Client: The target is the acid stress chaperone HdeA from Enterobacterales: MKKTLFTSIIVMSLMSASAFAATNAKPVSQWTCEDFLAIDDAFYPTAIGAAEIITQKGKVEDPTLDISGIETSTPLIVEACEKAPKESFIQKVEAHLKKM

The starting nanobody, numbered sequentially along its chain, is: QVQLVESGGGLVQPGGSLRLSCAASGFDFSKHSMNWVRQPPGKGLEWVSDIRAYTGSTTYADSVEGRFTIIRDNDKKMVYLQMTSLKTEDTAVYYCARGGGGRTPEERLLNVDYEGQGTQVTVSS

Predicted complex (target, then binder):
């Protein structure tokens, strides 16, 4: 039996506590696509809606939220993120909005 | 209210098969990832499998990959766990669970928001 496997089990237990705390602390503006994909997918439309507001900040005085557009866009943004896991989530959402 | 009701547990021989069912109600089932989580005797909870809502993708714990299959039916609001090649180590109470997410089994387990009463699976000679 390798010492590495035993060490990995112990580290996984300790890291799971640390990883849980870190997962929820990262600002959405700093998320990569893989960060977005890892959240509970019931909140994918919520995260996309937040990203849409973030991309409008400072560019539009009174930003709007297109709820039906978010529902339509969600599977497309998920697909785009699956293809580019290391890219910025906010930039991926912004790029999608520009195509609309 | 959110309700998850597991069924299909029982006593089975090593090498046998069993199919667990989970009936979901009280929420928009098609929008939520679903999981199976288990608790072996005298041990903590262990994440087993999930099936994602938007992608339909499935993921399995290393210990069950190749032997277990998670299936969802959005029309009937059901989740299933088809278990084959069962081992004594698979003995546990199995819980259907909503939510999850995370990069590791531990994160997925902590991010679950609702779970059922559980169904007992016993694999014994």
């Amino acid at each position: 039996m390798k010492k590495t496997l035993f060490t990995s089990i112990i580290v996984m237990s300790l890291m799971s506590a640390s990883a849980f705390a870190a997962t929820n602390a990262k600002p959405v503006s700093q998320w990569t696509c893989e960060d977005f994909l890892a959240i509970d997918d019931a909140f994918y439309p919520t995260a996309i809606g937040a990203a849409e507001i973030i991309t409008q900040k400072g560019k539009v005085e009174d930003p709007t939220l297109d709820i039906s557009g978010i529902e339509t866009s969600t599977p497309l943004i998920v697909e785009a993120c699956e293809k580019a896991p290391k890219e910025s989530f906010i930039q991926k959402v912004e790029a999608h909005l520009k195509k609309m | 209210q959110v309700q998850l009701v597991e069924s299909g547990g029982g006593l089975v021989q090593p090498g046998g098969s069993l199919r667990l069912s989970c009936a979901a109600s009280g929420f928009d089932f098609s929008k939520h990832s679903m999981n199976w989580v288990r608790q072996p005797p005298g041990k903590g909870l262990e994440w087993v499998s999930d099936i994602r809502a938007y992608t339909g993708s499935t993921t399995y714990a290393d210990s069950v990959e190749g032997r277990f299959t998670i299936i969802r039916d959005n029309d009937k609001k059901m989740v299933y766990l088809q278990m084959t090649s069962l081992k004594t180590e698979d003995t546990a109470v199995y819980y259907c669970a909503r939510g999850g997410g995370g990069r590791t089994p531990e994160e997925r387990l902590l991010n679950v928001d609702y779970e059922g009463q559980g169904t007992q699976v016993t694999v014994s000679s």

Consultant: Every structure and every effect on binding discussed here comes from computation, not from measurement.

Client: If we swap in Arg52→Ala and Ala53→Asn, does the binder hold onto the target any differently?

Consultant: Yes, it is predicted to lose hold. In the starting design, our reference, Arg52 of CDR2 forms a salt bridge with the target's Asp41 and hydrogen bonds to its Tyr44 and the backbone of Leu37 and Ile39. The binder's Ala53 backbone also bonds to Asp41. Alanine cannot replace arginine's polar contacts, a plausible cause, but the variant has no reliable pose to confirm it.

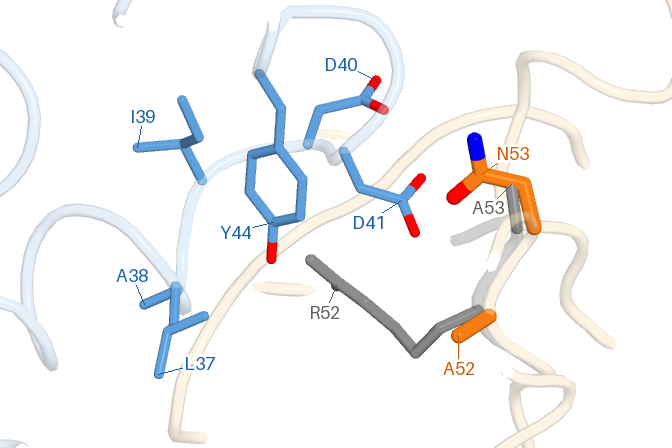
Arg52→Ala and Ala53→Asn on the reference pose, with old side chains gray, new ones orange and target residues, including Leu37, Asp41 and Tyr44, blue. Here and below, any dashes link polar atoms that lie close in one sampled model; some don't hold up in repeat predictions, and the text doesn't count them.

Client: Is the variant with Tyr54→Phe, Thr55→Asp and Glu106→Leu going to bind worse?

Consultant: Yes, the prediction is worse, with no dependable placement. Tyr54 in CDR2 rests against the target's Asp41, Tyr44, Pro45 and Thr74, while Thr55 grazes target Val78 and Glu82, and Glu106 grazes target Ser16. Losing the tyrosine hydroxyl or putting an acid near Glu82 could each hurt.

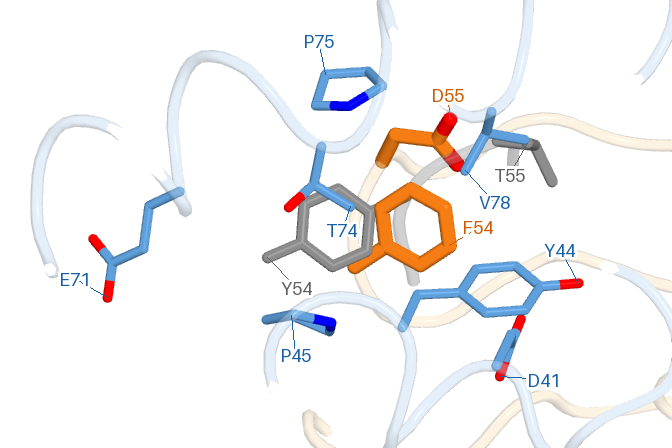
Tyr54→Phe and Thr55→Asp beside target Asp41, Tyr44, Pro45, Thr74 and Val78.

Client: Does Glu106→Arg reduce the binder's affinity?

Consultant: No, predicted affinity seems steady. Glutamate only brushes the target's Ser16, and arginine finds no lasting partner, which may be why reversing the charge matters little. Binder Tyr54 and Glu107 lose their packing with target Pro45 and Phe20, respectively, at no evident cost. The reference stays.

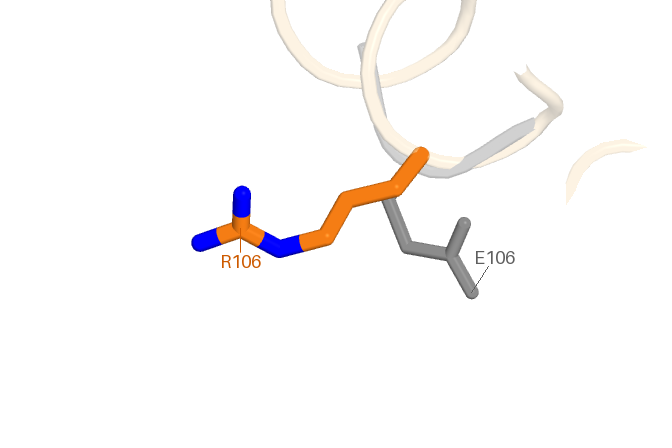
Glu106→Arg, with the old binder laid onto the new pose and no target residue close enough to draw.

Client: With Gly100→Asn and Glu107→Trp, does the binder hold on any differently?

Consultant: Yes, its modelled hold weakens. The binder's Gly100 lightly touches target Asp40, and its Glu107 lies against target Phe20. Tryptophan might seem a natural partner for that ring, yet no convincing pose emerges. Either larger side chain could be hard to accommodate.

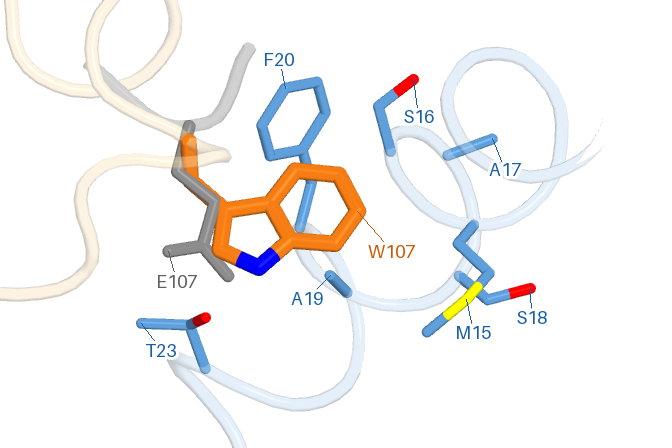
Glu107→Trp on the reference pose, near target Met15, Ser16, Phe20 and Thr23.

Client: Will Arg52→Lys, Tyr54→Asp and Gly100→Ser make it bind worse?

Consultant: Yes, binding is expected to be worse, and the pose is uncertain. Lysine keeps the charge of the binder's Arg52 but lacks its broad hydrogen-bonding group. Aspartate at 54 removes a packing ring and brings negative charge toward target Asp41. Either could matter, as could the serine near target Asp40.

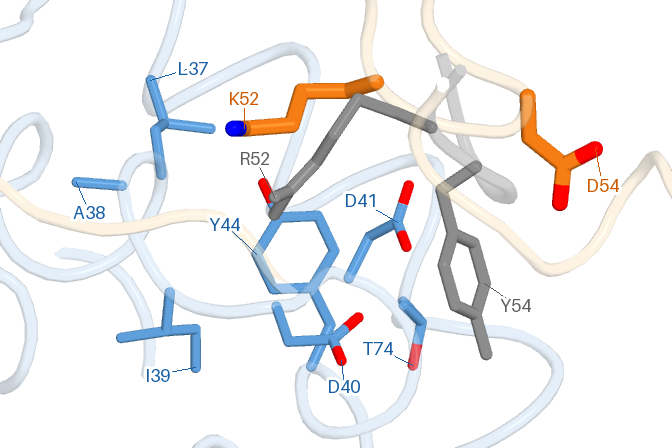
Arg52→Lys and Tyr54→Asp among target Leu37, Asp41, Tyr44 and Thr74.

Client: Do Arg52→Asp, Gly100→Met and Arg103→Met reduce affinity?

Consultant: No, computed affinity is about level, but the binder sits differently. In the reference, its Arg52 pairs with target Asp41 and its Arg103 with target Glu34 and Asp35. Now Asp52 forms a salt bridge with target Lys92, though close to the like-charged Glu87. Met100 meets the target's Lys86 and Ser88, and Met103 its Ile54 and Ile90. This says little about doing without the arginines at the original site, and the mutations are not kept.

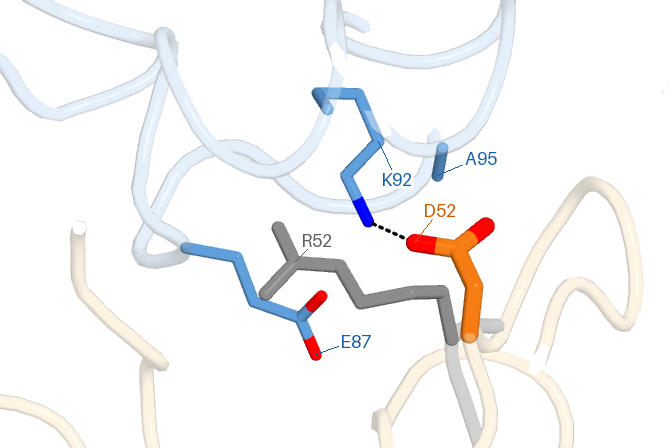
Arg52→Asp near target Glu87, Lys92 and Ala95, with the old binder laid onto the new pose.

Client: If we swap in Asn111→Gly and Asp113→Ser, does the hold change?

Consultant: Yes, the binder is predicted to hold on far better, and this becomes the reference. Neither position contacts the target steadily, before or after, but the pose shifts. Binder Tyr54 gains packing with target Pro75, and binder Thr55 settles against target Glu79 and hydrogen bonds to Glu82. Some contacts with target Ile39 and Asp41 go. Added flexibility or less negative charge facing an acidic surface may help, though the trial isolates neither mutation.

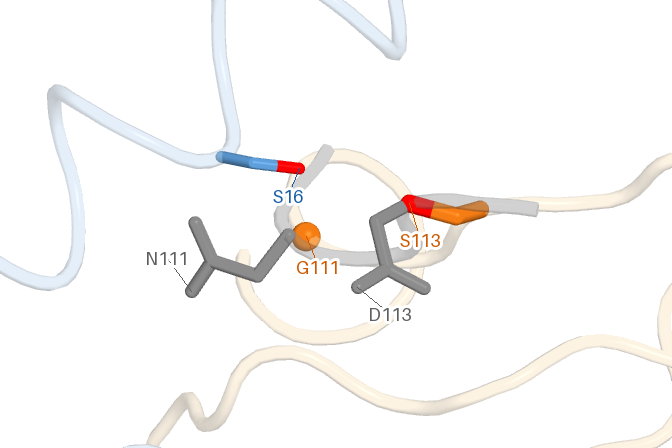
Asn111→Gly and Asp113→Ser with target Ser16, the old binder laid onto the new pose.

Client: Is the Arg103→Gln variant going to bind worse?

Consultant: Yes, worse in the prediction. Glutamine preserves packing against the target's Ala38 but loses the salt bridge to its Asp35, suggesting that the charge matters. The pose also moves: CDR2 regains contacts at target Ile39 and Asp41 while losing packing at Pro45, Pro75 and Val78.

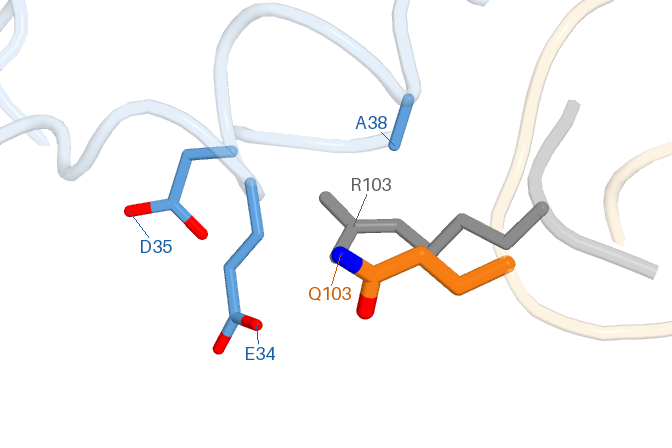
Arg103→Gln beside target Glu34, Asp35 and Ala38.

Client: Do Lys31→Asn and Arg52→Asn lower affinity?

Consultant: Yes, predicted affinity falls sharply. In the reference, Lys31 of CDR1 has a salt bridge to target Glu71 and a backbone bond to Ala42, while binder Arg52 engages target Leu37, Asp41 and Tyr44. Short, neutral asparagines cannot form either salt bridge, which may explain why no clear pose appears.

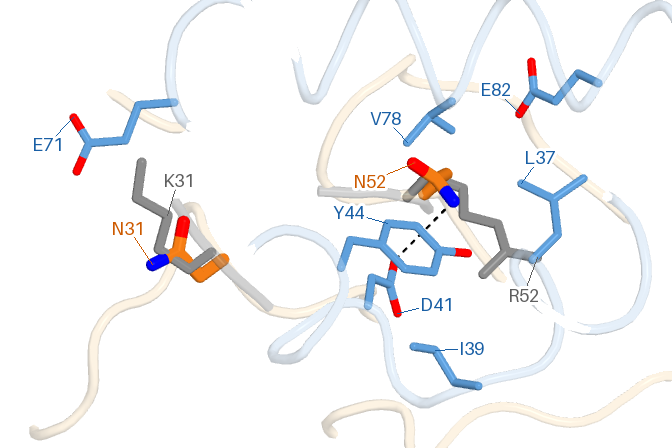
Lys31→Asn and Arg52→Asn with target Leu37, Asp41, Tyr44 and Glu71.

Client: With Ser33→Ala, does the binder hold on any differently?

Consultant: Not really; the modelled hold is as before. Both side chains at this CDR1 position sit against the target's Asp41, so the hydroxyl appears dispensable in this pose. The reference is unchanged.

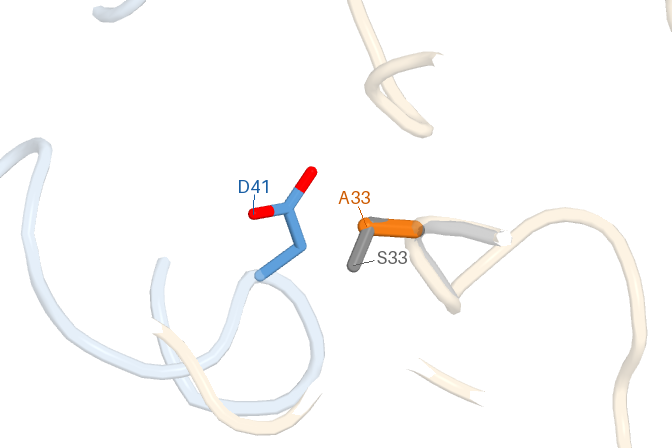
Ser33→Ala beside target Asp41, with the old binder laid onto the new pose.

Client: Will the variant with Gly101→Trp and Gly111→His bind worse?

Consultant: Yes, it is predicted to bind far worse. Binder Gly101 only skims target Ala38, Ile39 and Asp40. Tryptophan packs against the latter two, and His111 brushes target Met15, but the pose shifts and binder Arg103 comes off target Ala38. The added bulk may disturb more than it contributes.

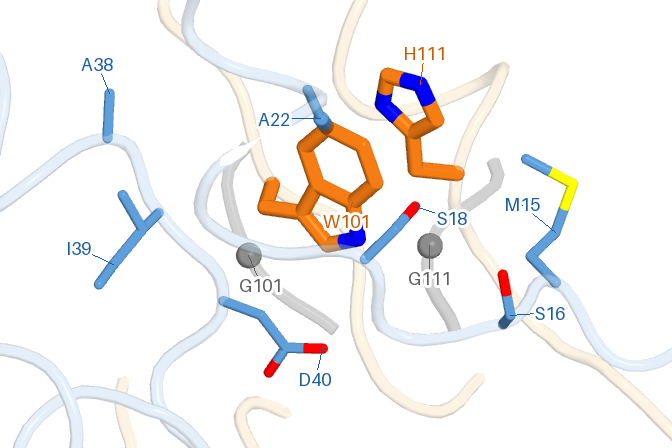
Gly101→Trp and Gly111→His near target Met15, Ala38, Ile39 and Asp40.

Client: Do Thr55→Ala and Gly102→Glu reduce affinity?

Consultant: Yes, computed affinity drops greatly, leaving no trustworthy pose. Binder Thr55 lies against the target's helical Val78, Glu79 and Glu82 and hydrogen bonds to Glu82; alanine is smaller and has no hydroxyl. Binder Gly102 bonds backbone to backbone with target Ala38, where glutamate would add bulk and charge near several acids. Both changes are plausible causes.

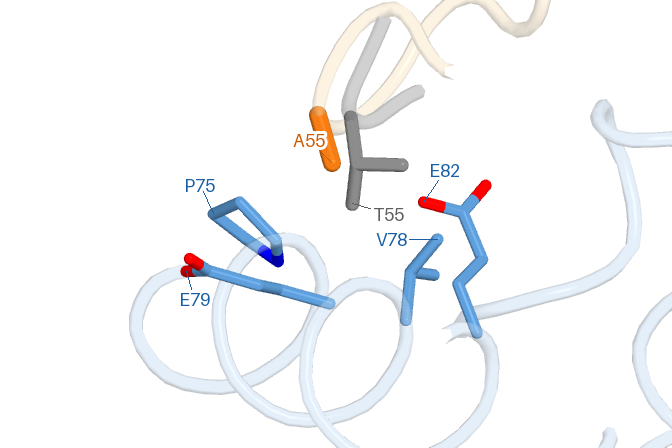
Thr55→Ala facing target Pro75, Val78, Glu79 and Glu82.

Client: If we introduce Arg52→Tyr and Ser57→Phe, is the hold any different?

Consultant: Yes, it is expected to be much weaker. The binder gives up Arg52's salt bridge to target Asp41 and Ser57's hydrogen bond to target Glu82. Large rings probably suit these polar partners poorly, though the variant cannot be placed with confidence.

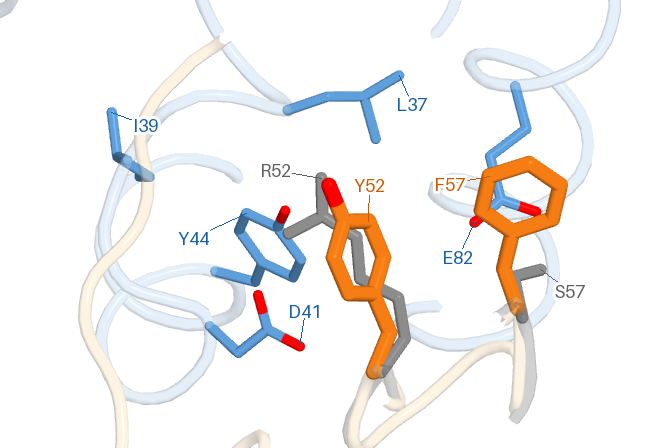
Arg52→Tyr and Ser57→Phe on the reference pose, near target Asp41, Tyr44 and Glu82.

Client: Is the variant with Thr58→Arg and Val112→Leu going to bind worse?

Consultant: Yes, modelled binding is worse. Neither binder position has a steady target contact in either design. The pose shifts, but the contacts do not explain the loss.

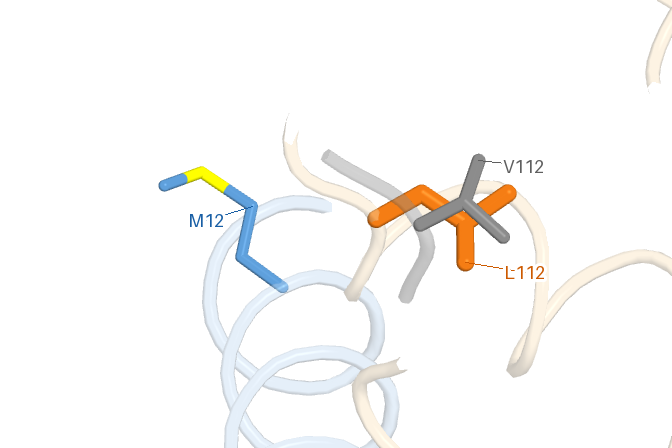
Val112→Leu in the double variant, with target Met12.

Client: Does Val112→Leu alone reduce affinity?

Consultant: Yes, predicted affinity decreases, again with a shifted pose and no lasting contact at that position. Leucine is thus enough to do harm without Thr58→Arg, perhaps by altering the binder's own local packing.

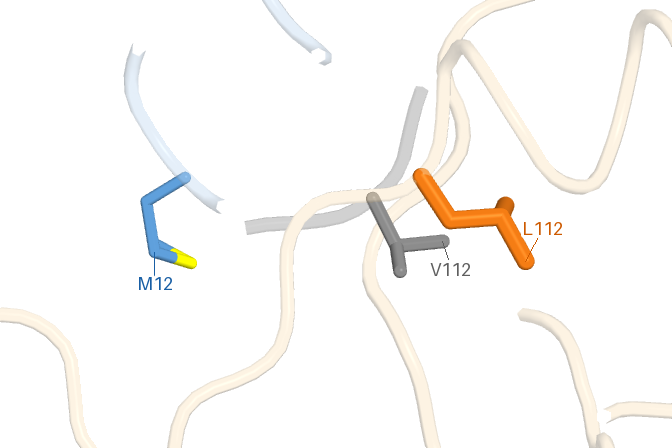
Val112→Leu alone, with target Met12.

Client: If we swap in Gly56→Asp, does the binder hold on differently?

Consultant: Yes, it holds on better in the prediction, and Asp56 joins the reference. Neither glycine nor aspartate at this CDR2 position touches the target consistently, so the contacts leave the gain unexplained.

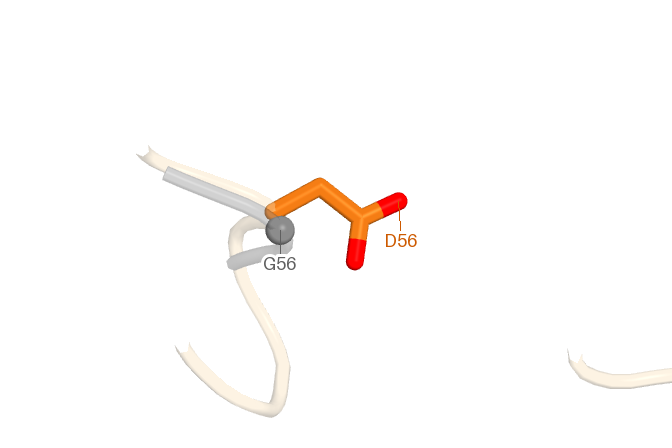
Gly56→Asp, with no target residue close enough to draw.

Client: Will Ser33→Ala, Thr104→Gly and Gly111→Arg make it bind worse?

Consultant: No, it is predicted to bind better, and all three enter the reference. In a shifted pose, Ala33 packs against target Asp41, which serine only grazes in the preceding reference. Binder position 104 still has no steady contact, and Arg111 just reaches target Ala38. Positive charge may suit this acidic neighborhood, but no single mutation can take the credit.

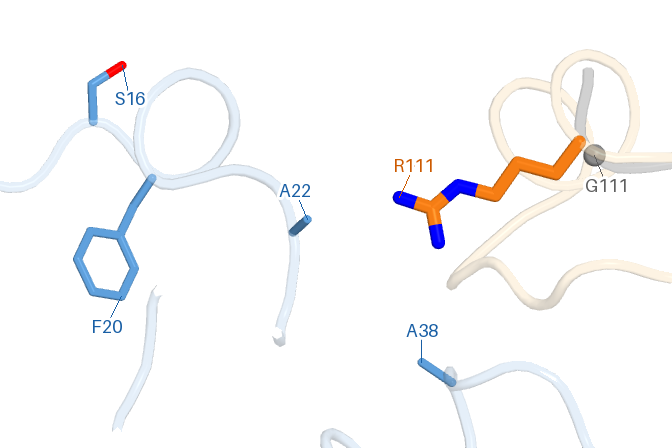
Gly111→Arg with target Ser16, Phe20, Ala22 and Ala38.

Client: Do Lys31→Phe and Arg52→Met reduce affinity?

Consultant: Yes, computed affinity falls steeply. Phe31 retains the backbone bond to target Ala42. In the current reference, binder Arg52 lies against target Leu37, Tyr44 and Glu82, with a hydrogen bond to Tyr44 and a salt bridge now to Glu82. Methionine keeps only the Tyr44 packing as the pose shifts. That points toward position 52, although Phe31 may contribute.

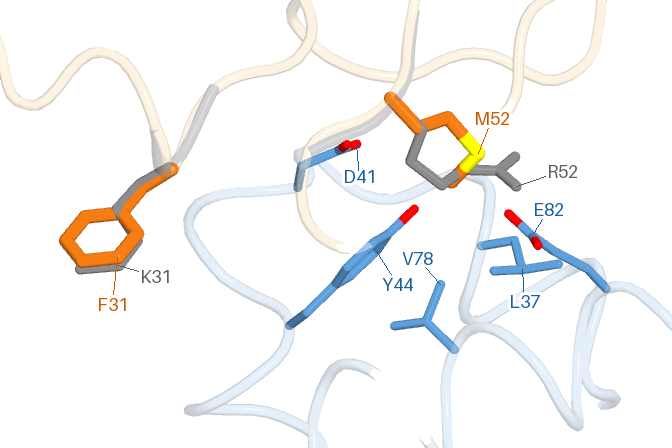
Lys31→Phe and Arg52→Met with target Leu37, Tyr44 and Glu82, the old binder laid onto the new pose.

Client: With Tyr54→Gln, Ser57→Thr and Arg111→Tyr, does the hold change?

Consultant: Yes, the predicted hold is far weaker, with no credible pose. Glutamine lacks the ring that binder Tyr54 spreads across target Tyr44, Pro45, Thr74 and Pro75. Threonine keeps a hydroxyl but could disturb Ser57's bond to target Glu82, and Tyr111 removes a positive charge near target Ala38. Their effects cannot be separated.

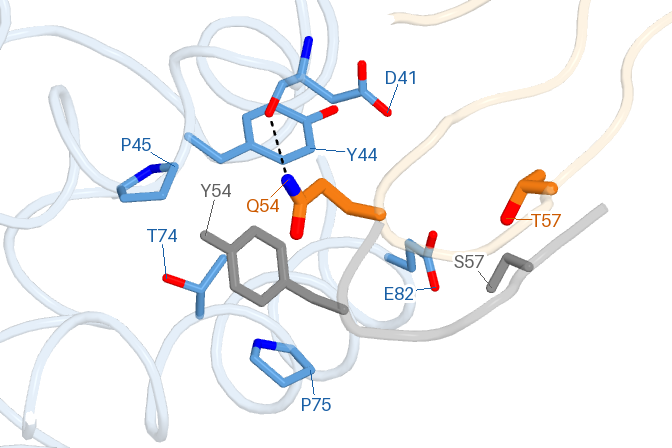
Tyr54→Gln and Ser57→Thr with target Tyr44, Pro45, Thr74, Pro75 and Glu82.

Client: Which design is best overall?

Consultant: The one carrying Ser33→Ala, Gly56→Asp, Thr104→Gly, Asn111→Arg and Asp113→Ser. It is predicted to bind far better than the start, with a confidently modelled interface: QVQLVESGGGLVQPGGSLRLSCAASGFDFSKHAMNWVRQPPGKGLEWVSDIRAYTDSTTYADSVEGRFTIIRDNDKKMVYLQMTSLKTEDTAVYYCARGGGGRGPEERLLRVSYEGQGTQVTVSS

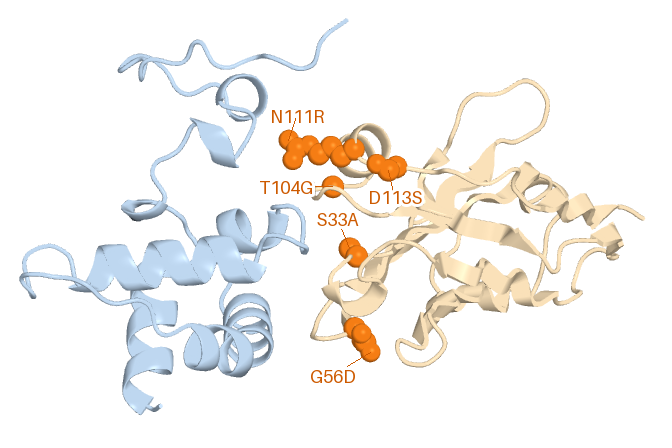
The whole final complex, with the target pale blue, the binder pale orange and side chains that differ from the start as orange spheres.

Client: What does this target want from a binder?

Consultant: The predictions favor positive charges and hydrogen-bond donors facing its acids, with CDR2 carrying much of the interface. That means arginine at 52 for target Leu37, Tyr44 and Glu82, tyrosine at 54 for the target patch of Tyr44, Pro45, Thr74 and Pro75, and small hydroxyl side chains at 55 and 57 for Glu82. Arginine at 103 pairs with target Asp35, and a small residue at 33 fits against target Asp41. The binder's backbone at 31, 53 and 102 bonds to target Ala42, Asp41 and Ala38, respectively.

At this site, the predictions disfavor replacing Arg52, Arg103 or Tyr54, enlarging the binder's glycines at 100 to 102, and putting leucine at 112, though most of that evidence comes from combined mutations. They favor keeping the main contacts while varying positions with little direct contact, such as 56, 111 and 113, which may adjust how the binder sits.